# Mutating an antibody Fv against Cronobacter CpmK

The target was CpmK, a protein from Cronobacter, and the sequence used here may represent just one domain of it. Its binding site combined a helical stretch carrying acidic and polar side chains, a hydrophobic patch beside it, and a tail rich in leucine and proline at the C-terminus.

Target sequence: MRRLAALAILLISTSSMAQQTAPYRARLQQALNAQSLCLGETAWPVTSRAGADVWLHARMEALVDAGLVVSRREGPQKRWTLTPTGRAEFHRHHDFCYGKMRVRTLEIKPQRDGIQAIFTYDIPALPHWAKTPSLRMADSELDNLISGIDNVHYQAVFIRENNGTLRLARGPEPLDLLY

Starting Fv: VH: QVQLQESGPGLVKPSETLSLTCTVSGGSISSIGFYWGWIRQPPGKGLEWIGSIRFSGRTYYNPSLKSRVTISVDTSKNQFSLKMNSMTAADTAVYYCARVAILIFDSDGRHRSQLVKYWGQGTLVTVSS VL: QSALTQPPSVSGAPGQRVAISCTGSSANISSRSGRHWYQQLPRTAPKLLIYGSNNRPSGVPDRFSGSQSGTSASLVITGLQPEDEADYFCQSNLGLGSFLVFGTGTKVTVL

Computed backbone of the complex, before any changes:
């Protein structure tokens, strides 16, 4: 009798806490799943005069180092085209996408104007090309996101609607942006 | 809370090198989520981003200034620095250090954007003989 | 020529509405890059006012609002107050990624 009652209390407590956070984790993950992380290189081929836009040339050569494009000099110009690997990566999204955030840790805090979710993330199945050192040097967002895996805290704010659904009212965004 | 304070000379002679240091307090310069930047403002004029650095040493420079700018970090002192060579009267400005953040997501879907939440007080640097 | 162009000045009486435009060059400014706004009171450092086109940091009054359509953005001040007299800068990134670019700046005068 007493051992069964103690076990029931423990099971009720753990189920209640899991039930409290589960809908927020699911809704947050749904929002993150809708937004692929991508380099933003949507137009190919790329052509530029030698000695012109230094940052364009540096970025394109970083994509060569990553195996996604190849360069060819055409007189006073340079031309970058997709490799077979680059074309395969480009086919699905018309961009070079390297993953989606997956929620790791999650803390829920009530607020005056909603419910704050504070989370860390990882990026599962991060492709090898995204880890290329020169590409990370050329793309600060890629480098920031990879460096922040299981470390940088993000936030989102939800509002519970009358029908019980959760509406994303703010974020996801870095927590430290406001701190 | 994070605070930034510039230090360095207020007067530099033409053709010489400017050297400024920013001391970070209330937070760590080794914090992974941030970049540490320099921004200047000539008197009565607009803002110009000079460059940014991560604690790992990765740098990003304004292309118009890159040939004469070096930004470095000293994690043991919780500081980062600006060196700018070949100063001229056109370089007279208030120089700010800054903590730069990255916003990845917004209401339009994916947005790539850097912004500045925290600014130093600014230090006037005058280039005069 | 700056990649982000703002009017040099706007003015309004207390309680009125003013709007500040920030027009991006289509060659250099991505329509997918956010717009941030800074208020600079006299003899002070700039202060983040609006980020990600329409988000207000804690402590910014709701009379400040932002919007973005394509490469153009707007800051709106409703119920203009004397303390709103300042310089306002928009800011974004160049379309290839990592560079911060500031608009030409707008002086708001309260009549």

All structures here are predictions, and each verdict on binding rests on how a modelled interface scored, not on an experiment. Antibody residues are marked HC (heavy chain) or LC (light chain) and numbered sequentially along each chain, while unmarked residues belong to CpmK.

In the starting model, CDR-H1 and CDR-H2 met the helix around S140 to S147. CDR-H3 reached from the hydrophobic patch to the tail, which the light chain also touched. Each design was built on the best one so far, called the template, and compared with it.

## HC R110S + HC R112M + LC Y51V

In CDR-H3, HC R110 only grazed Q35, whereas HC R112 formed salt bridges with D139 and E141 and hydrogen bonds to the backbone of C38 and L39. The framework residue LC Y51 hydrogen-bonded to E173 and lay against L177 and L178.

The modelled interface deteriorated, and the template stayed. The pose shifted, HC M112 merely rested against L37 and E141, and neither HC S110 nor LC V51 kept a stable contact. Losing polar anchors on both chains probably hurt, though the cost could not be divided among the mutations.

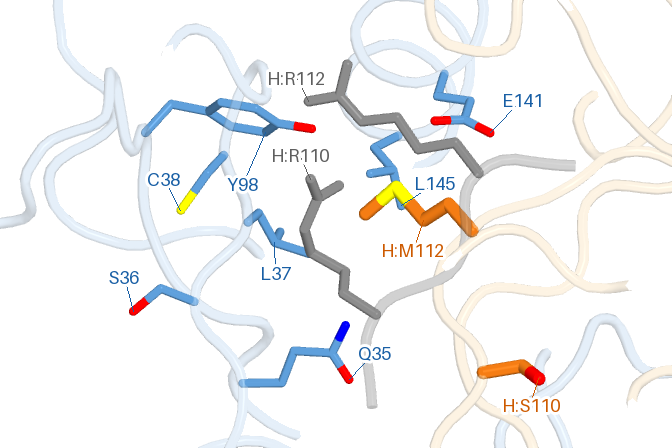
HC R112M and HC R110S near Q35, L37, C38 and E141, with old side chains in gray, new ones in orange and target residues in blue. In every panel, a dashed line is a polar contact in that particular model; the discussion ignores those that don't recur across predictions.

## LC Y51R

This mutation changed only the tyrosine lying against E173, L177 and L178.

The design scored below the template and was dropped. The arginine formed a salt bridge with E173 but no longer covered the leucines, and HC L115 also lost L177. A charge pair apparently could not replace a ring that served both the polar and the greasy parts of the tail.

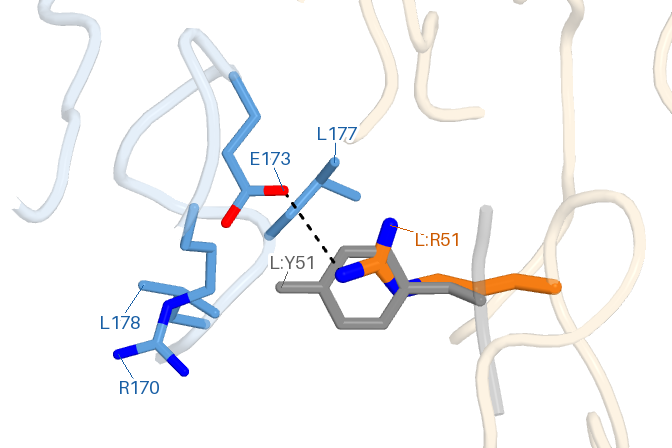
LC Y51R with target residues R170, E173, L177 and L178.

## LC N55W

LC N55, in CDR-L2, made only glancing contact with R170.

Tryptophan was predicted to be tolerated, with no clear gain, so the template was unchanged. The new ring settled against R170 and G171, but extra contact at this edge of the site seemed to count for little.

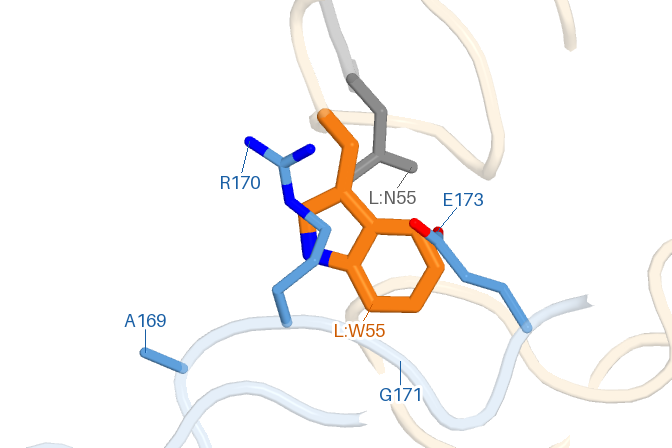
LC N55W beside target residues R170, G171 and E173.

## HC G33F + HC F105I

HC G33, in CDR-H1, hydrogen-bonded to N144 through its backbone. HC F105, in CDR-H3, nestled among L32, Q35, M101, Y154 and P172.

The predicted effect was strongly negative, and the design was discarded. The Fv could not be placed reliably, leaving no new contacts to interpret. Phenylalanine may have crowded the helix, or isoleucine may have filled the hydrophobic patch poorly.

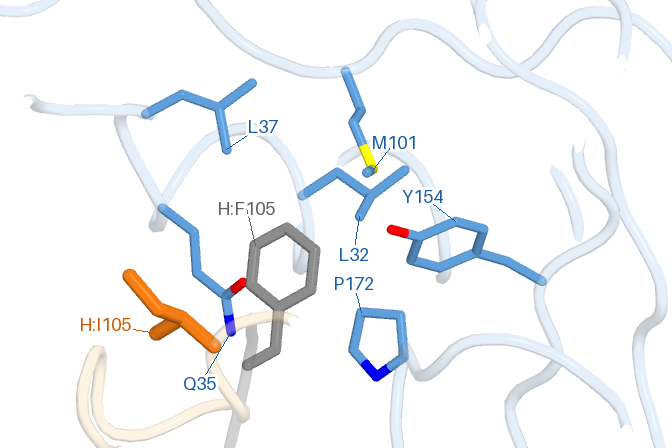
HC F105I among target residues L32, Q35, M101, Y154 and P172.

## HC F34M + HC R112D + HC L115I

HC F34 leaned on D176 and HC L115 on L177, while HC R112 paired with the acidic D139 and E141.

This was a poorer predicted binder, so the template remained. HC M34 and HC I115 kept their predecessors' partners, but HC D112 had no lasting contact. Placing a negative charge near acidic target residues was the likeliest problem, although it was not tested alone.

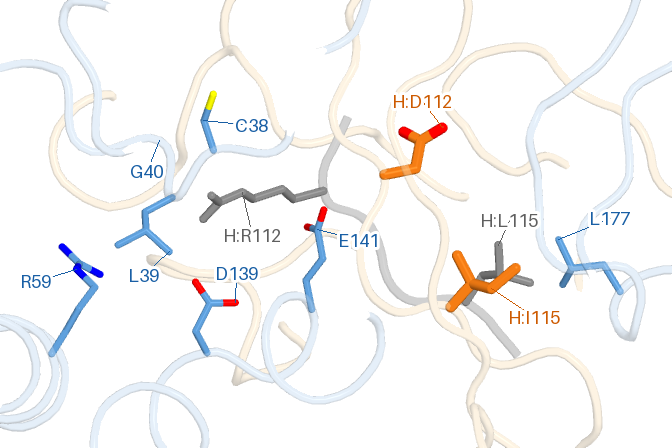
HC R112D and HC L115I with target residues C38, L39, D139, E141 and L177.

## HC R110Y + HC K117D

Both CDR-H3 residues were marginal: HC R110 brushed Q35, and HC K117 brushed L177 and L178.

The design scored about level with the template and did not replace it. HC Y110 rested against Q35, while HC D117 contacted L177 and hydrogen-bonded to the backbone of L178. These added contacts did not explain the flat result.

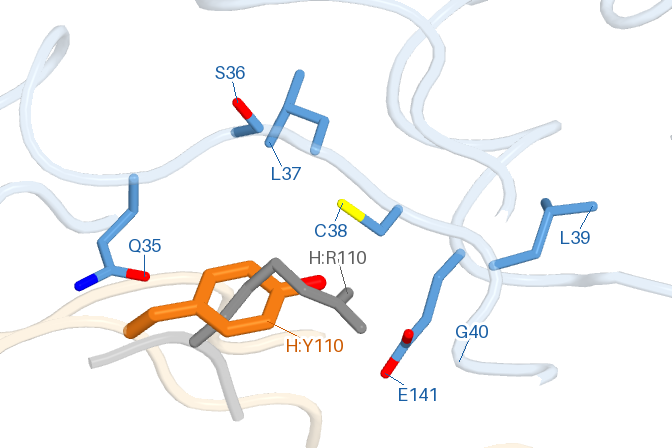
HC R110Y near target residues Q35, S36 and L37.

## HC I102L

HC I102, in CDR-H3, sat against E141 and N144 on the target helix.

The modelled interface improved greatly, and this design became the template. Leucine kept both partners and reached L145 too. Nearby, HC Y35 gained a hydrogen bond to N144, and HC R54 gained one to S147. Leucine branches farther from the backbone than isoleucine, which probably suited the helix surface and let its neighbours settle closer.

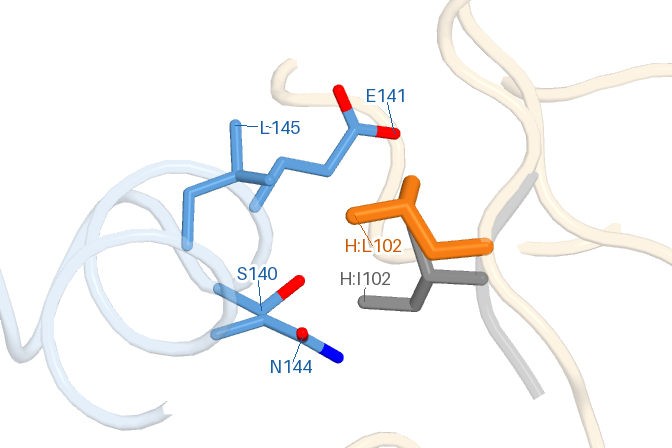
HC I102L against target residues S140, E141, N144 and L145.

## HC L103M + HC I104N + LC Y51V

HC L103 hardly reached E173, while HC I104 touched L145 and made a backbone hydrogen bond to Q35. LC Y51 now hydrogen-bonded to both R170 and E173 as well as covering the tail leucines.

The combination was predicted to be severely damaging and was abandoned. No trustworthy binding pose emerged. Putting polar asparagine beside L145 and removing the tyrosine ring were both plausible causes.

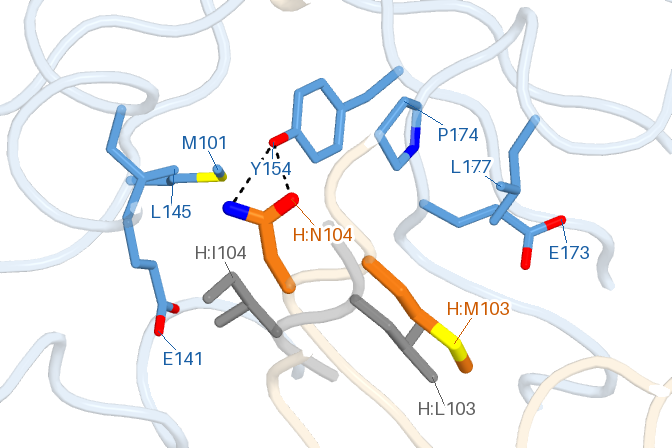
HC I104N and HC L103M near target residues L145, Y154, E173 and L177.

## HC G33A + HC Y35F + HC Q114W

All three original residues faced the helix. HC G33 bonded to N144 through its backbone, HC Y35 hydrogen-bonded to N144 and the S140 backbone, and HC Q114 hydrogen-bonded to S140.

The design scored below the template, which was kept. HC A33 added contact with V152, and HC W114 retained the S140 bond while lying against S140 and N144. HC F35, lacking a hydroxyl, lost its hydrogen bonds. That loss may have outweighed the gains, though it was not isolated.

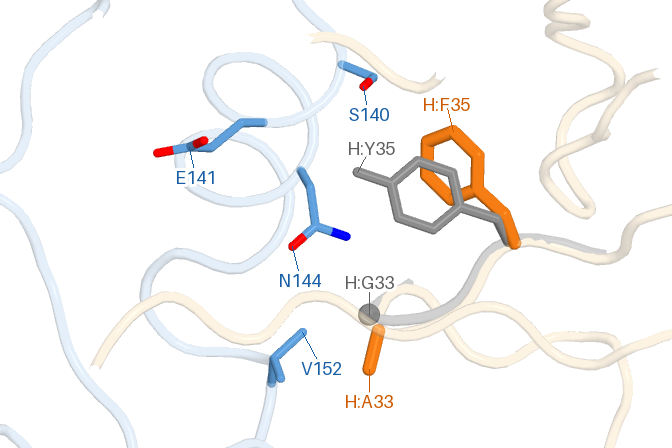
HC Y35F and HC G33A with target residues S140, N144 and V152.

## HC I32V + HC G33A + HC L103I

In CDR-H1, HC I32 spanned S147, N151 and V152, next to the backbone bond between HC G33 and N144. HC L103 only skimmed E173.

The predicted effect was negative, and the mutations were not kept. HC A33 again reached V152 and HC I103 found L177, but the shorter HC V32 lost N151. Thinner coverage at the end of the helix was one possible explanation.

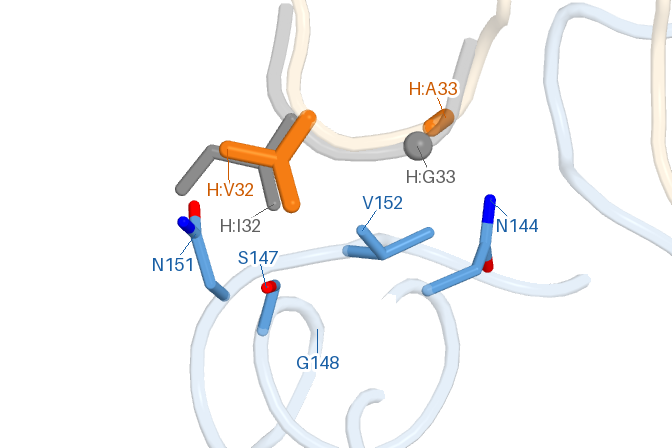
HC I32V and HC G33A near target residues N144, S147, N151 and V152.

## HC S113G + HC Q114W + HC K117D

Along CDR-H3, HC S113 grazed E141, HC Q114 hydrogen-bonded to S140, and HC K117 lay against L177 and L178.

Together they gave a better predicted binder, which became the template. HC G113 remained marginal, HC W114 added contact with N144 while keeping the S140 bond, and HC D117 bonded to the L178 backbone. HC R58 also formed a salt bridge with D143, and the backbone bond to N144 passed from HC G33 to HC I32, while HC Y35 let go of S140.

Broader coverage of the helix and a firmer hold on the tail probably helped. However, HC Q114W and HC K117D had each appeared in a design that brought no gain, so neither could be credited alone.

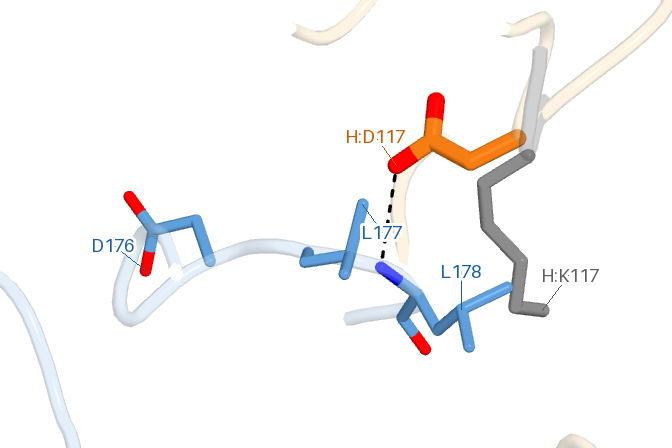
HC K117D beside target residues D176, L177 and L178.

## HC G33A + HC D106S

By now HC G33 only brushed N144 and V152, and HC D106, in CDR-H3, was at the fringe of Q35.

The pair was predicted to be advantageous and was carried forward as the template. HC A33 rested against V152, while HC S106 had no persistent partner. HC I104 regained its backbone bond to Q35, and HC Q1 met Y179.

The methyl group may have filled a small gap, or removing the aspartate may have eased the loop's fit. HC G33A had also appeared in two poorer designs, so any benefit from it depended on the accompanying changes.

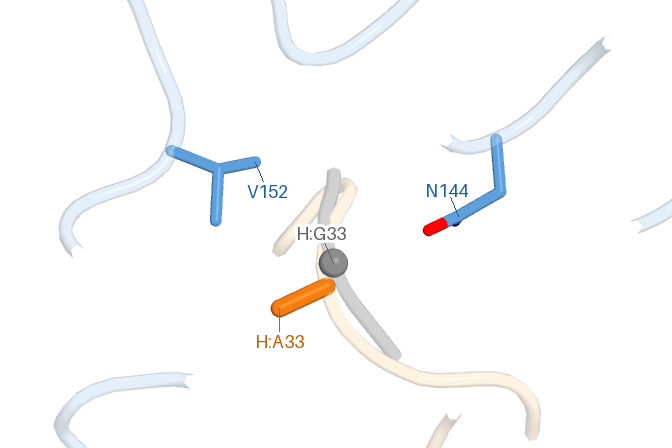
HC G33A with target residues N144 and V152.

## HC R54S + HC L102F + HC D117K

HC R54, in CDR-H2, formed a salt bridge with D143. HC L102 sat against E141 and N144, and HC D117 touched L177 and bonded to the L178 backbone.

The modelled interface deteriorated sharply, leaving the template in place. HC S54 fell out of contact, HC F102 touched E141 and L145 but lost N144, and HC K117 kept only nonbonded contact with L178. Weakening the hold on both helix and tail probably explained the size of the drop.

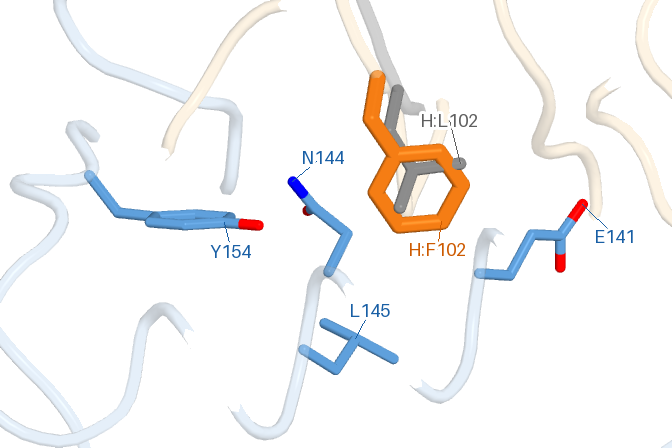
HC L102F among target residues E141, N144, L145 and Y154.

## HC W114F

HC W114 hydrogen-bonded to S140 and lay across S140 and N144.

Phenylalanine scored below it, so tryptophan stayed. The smaller ring touched S140 and E141 but lost the hydrogen bond and the N144 contact. HC I32 also lost its bond to N144, and HC Y60 left M137. Tryptophan's broad ring and hydrogen-bonding NH seemed to suit this polar helix face better.

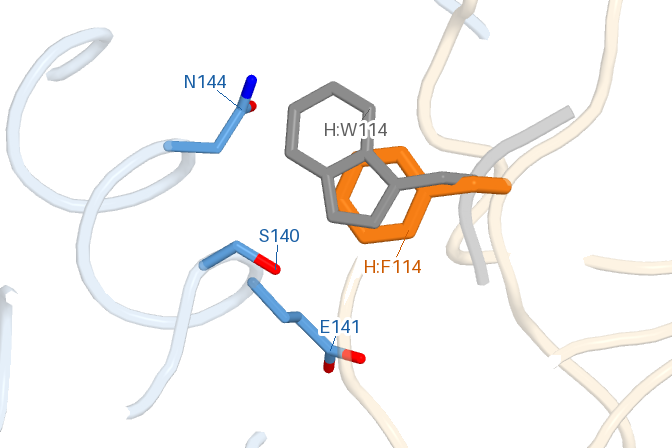
HC W114F against target residues S140, E141 and N144.

## HC R99Y + LC R32W + LC G95L

HC R99, in CDR-H3, hydrogen-bonded to the backbone of D176 and Y179. LC R32, in CDR-L1, grazed C38 and G40, and LC G95, in CDR-L3, grazed W55.

The result was a poorer predicted binder and was set aside. LC W32 reached G40 and T42, and LC L95 reached L56. HC Y99 kept the D176 bond and touched L178 but lost Y179, as did HC Q1 and HC Y118. New peripheral contacts apparently failed to offset a looser grip on the C-terminus.

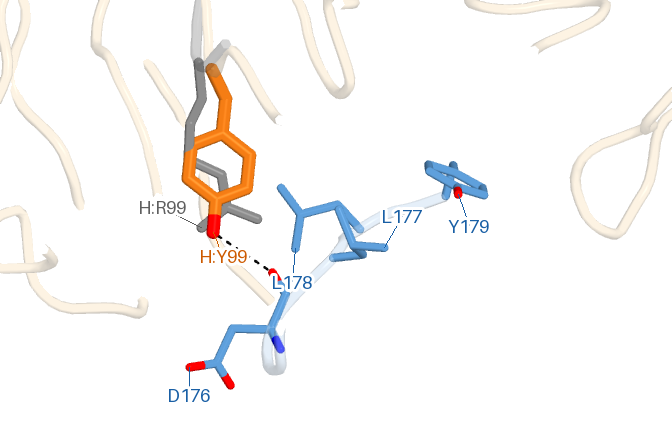
HC R99Y with target residues D176, L177, L178 and Y179.

## The final design

The best design was HC G33A + HC I102L + HC D106S + HC S113G + HC Q114W + HC K117D, with the light chain unchanged. It was a far better predicted binder than the starting Fv, and its interface was modelled with confidence.

Final Fv: VH: QVQLQESGPGLVKPSETLSLTCTVSGGSISSIAFYWGWIRQPPGKGLEWIGSIRFSGRTYYNPSLKSRVTISVDTSKNQFSLKMNSMTAADTAVYYCARVALLIFSSDGRHRGWLVDYWGQGTLVTVSS VL: QSALTQPPSVSGAPGQRVAISCTGSSANISSRSGRHWYQQLPRTAPKLLIYGSNNRPSGVPDRFSGSQSGTSASLVITGLQPEDEADYFCQSNLGLGSFLVFGTGTKVTVL

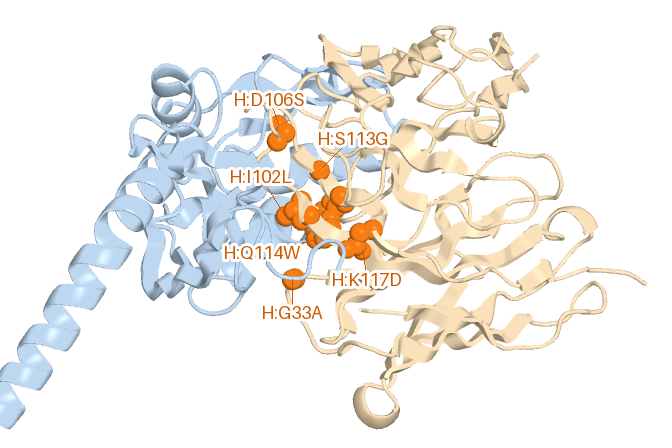
The final complex, with the target in pale blue, the Fv in pale orange and side chains that differ from the start as orange spheres.

## What CpmK wanted from a binder

The predictions favored a close fit along the helix from S140 to L145. The clearest evidence came from single mutations: leucine beat isoleucine at HC 102, and tryptophan beat phenylalanine at HC 114. The best model also paired HC R54 and HC R58 with D143 and HC R112 with E141, while HC I32 and the small HC A33 covered V152.

At the hydrophobic patch, the models favored keeping nonpolar HC I104 and aromatic HC F105, although these were only changed in combinations. The tail was held by the ring and hydroxyl of LC Y51 and by hydrogen bonds from HC R99, HC D117 and HC Y118 to its backbone.

The predictions argued against trading LC Y51 for arginine and, less directly, against removing the arginines at HC 54, 99 and 112 or putting a large residue at HC 33. Designs that added bulky side chains at the rim made new contacts but showed no predicted gain.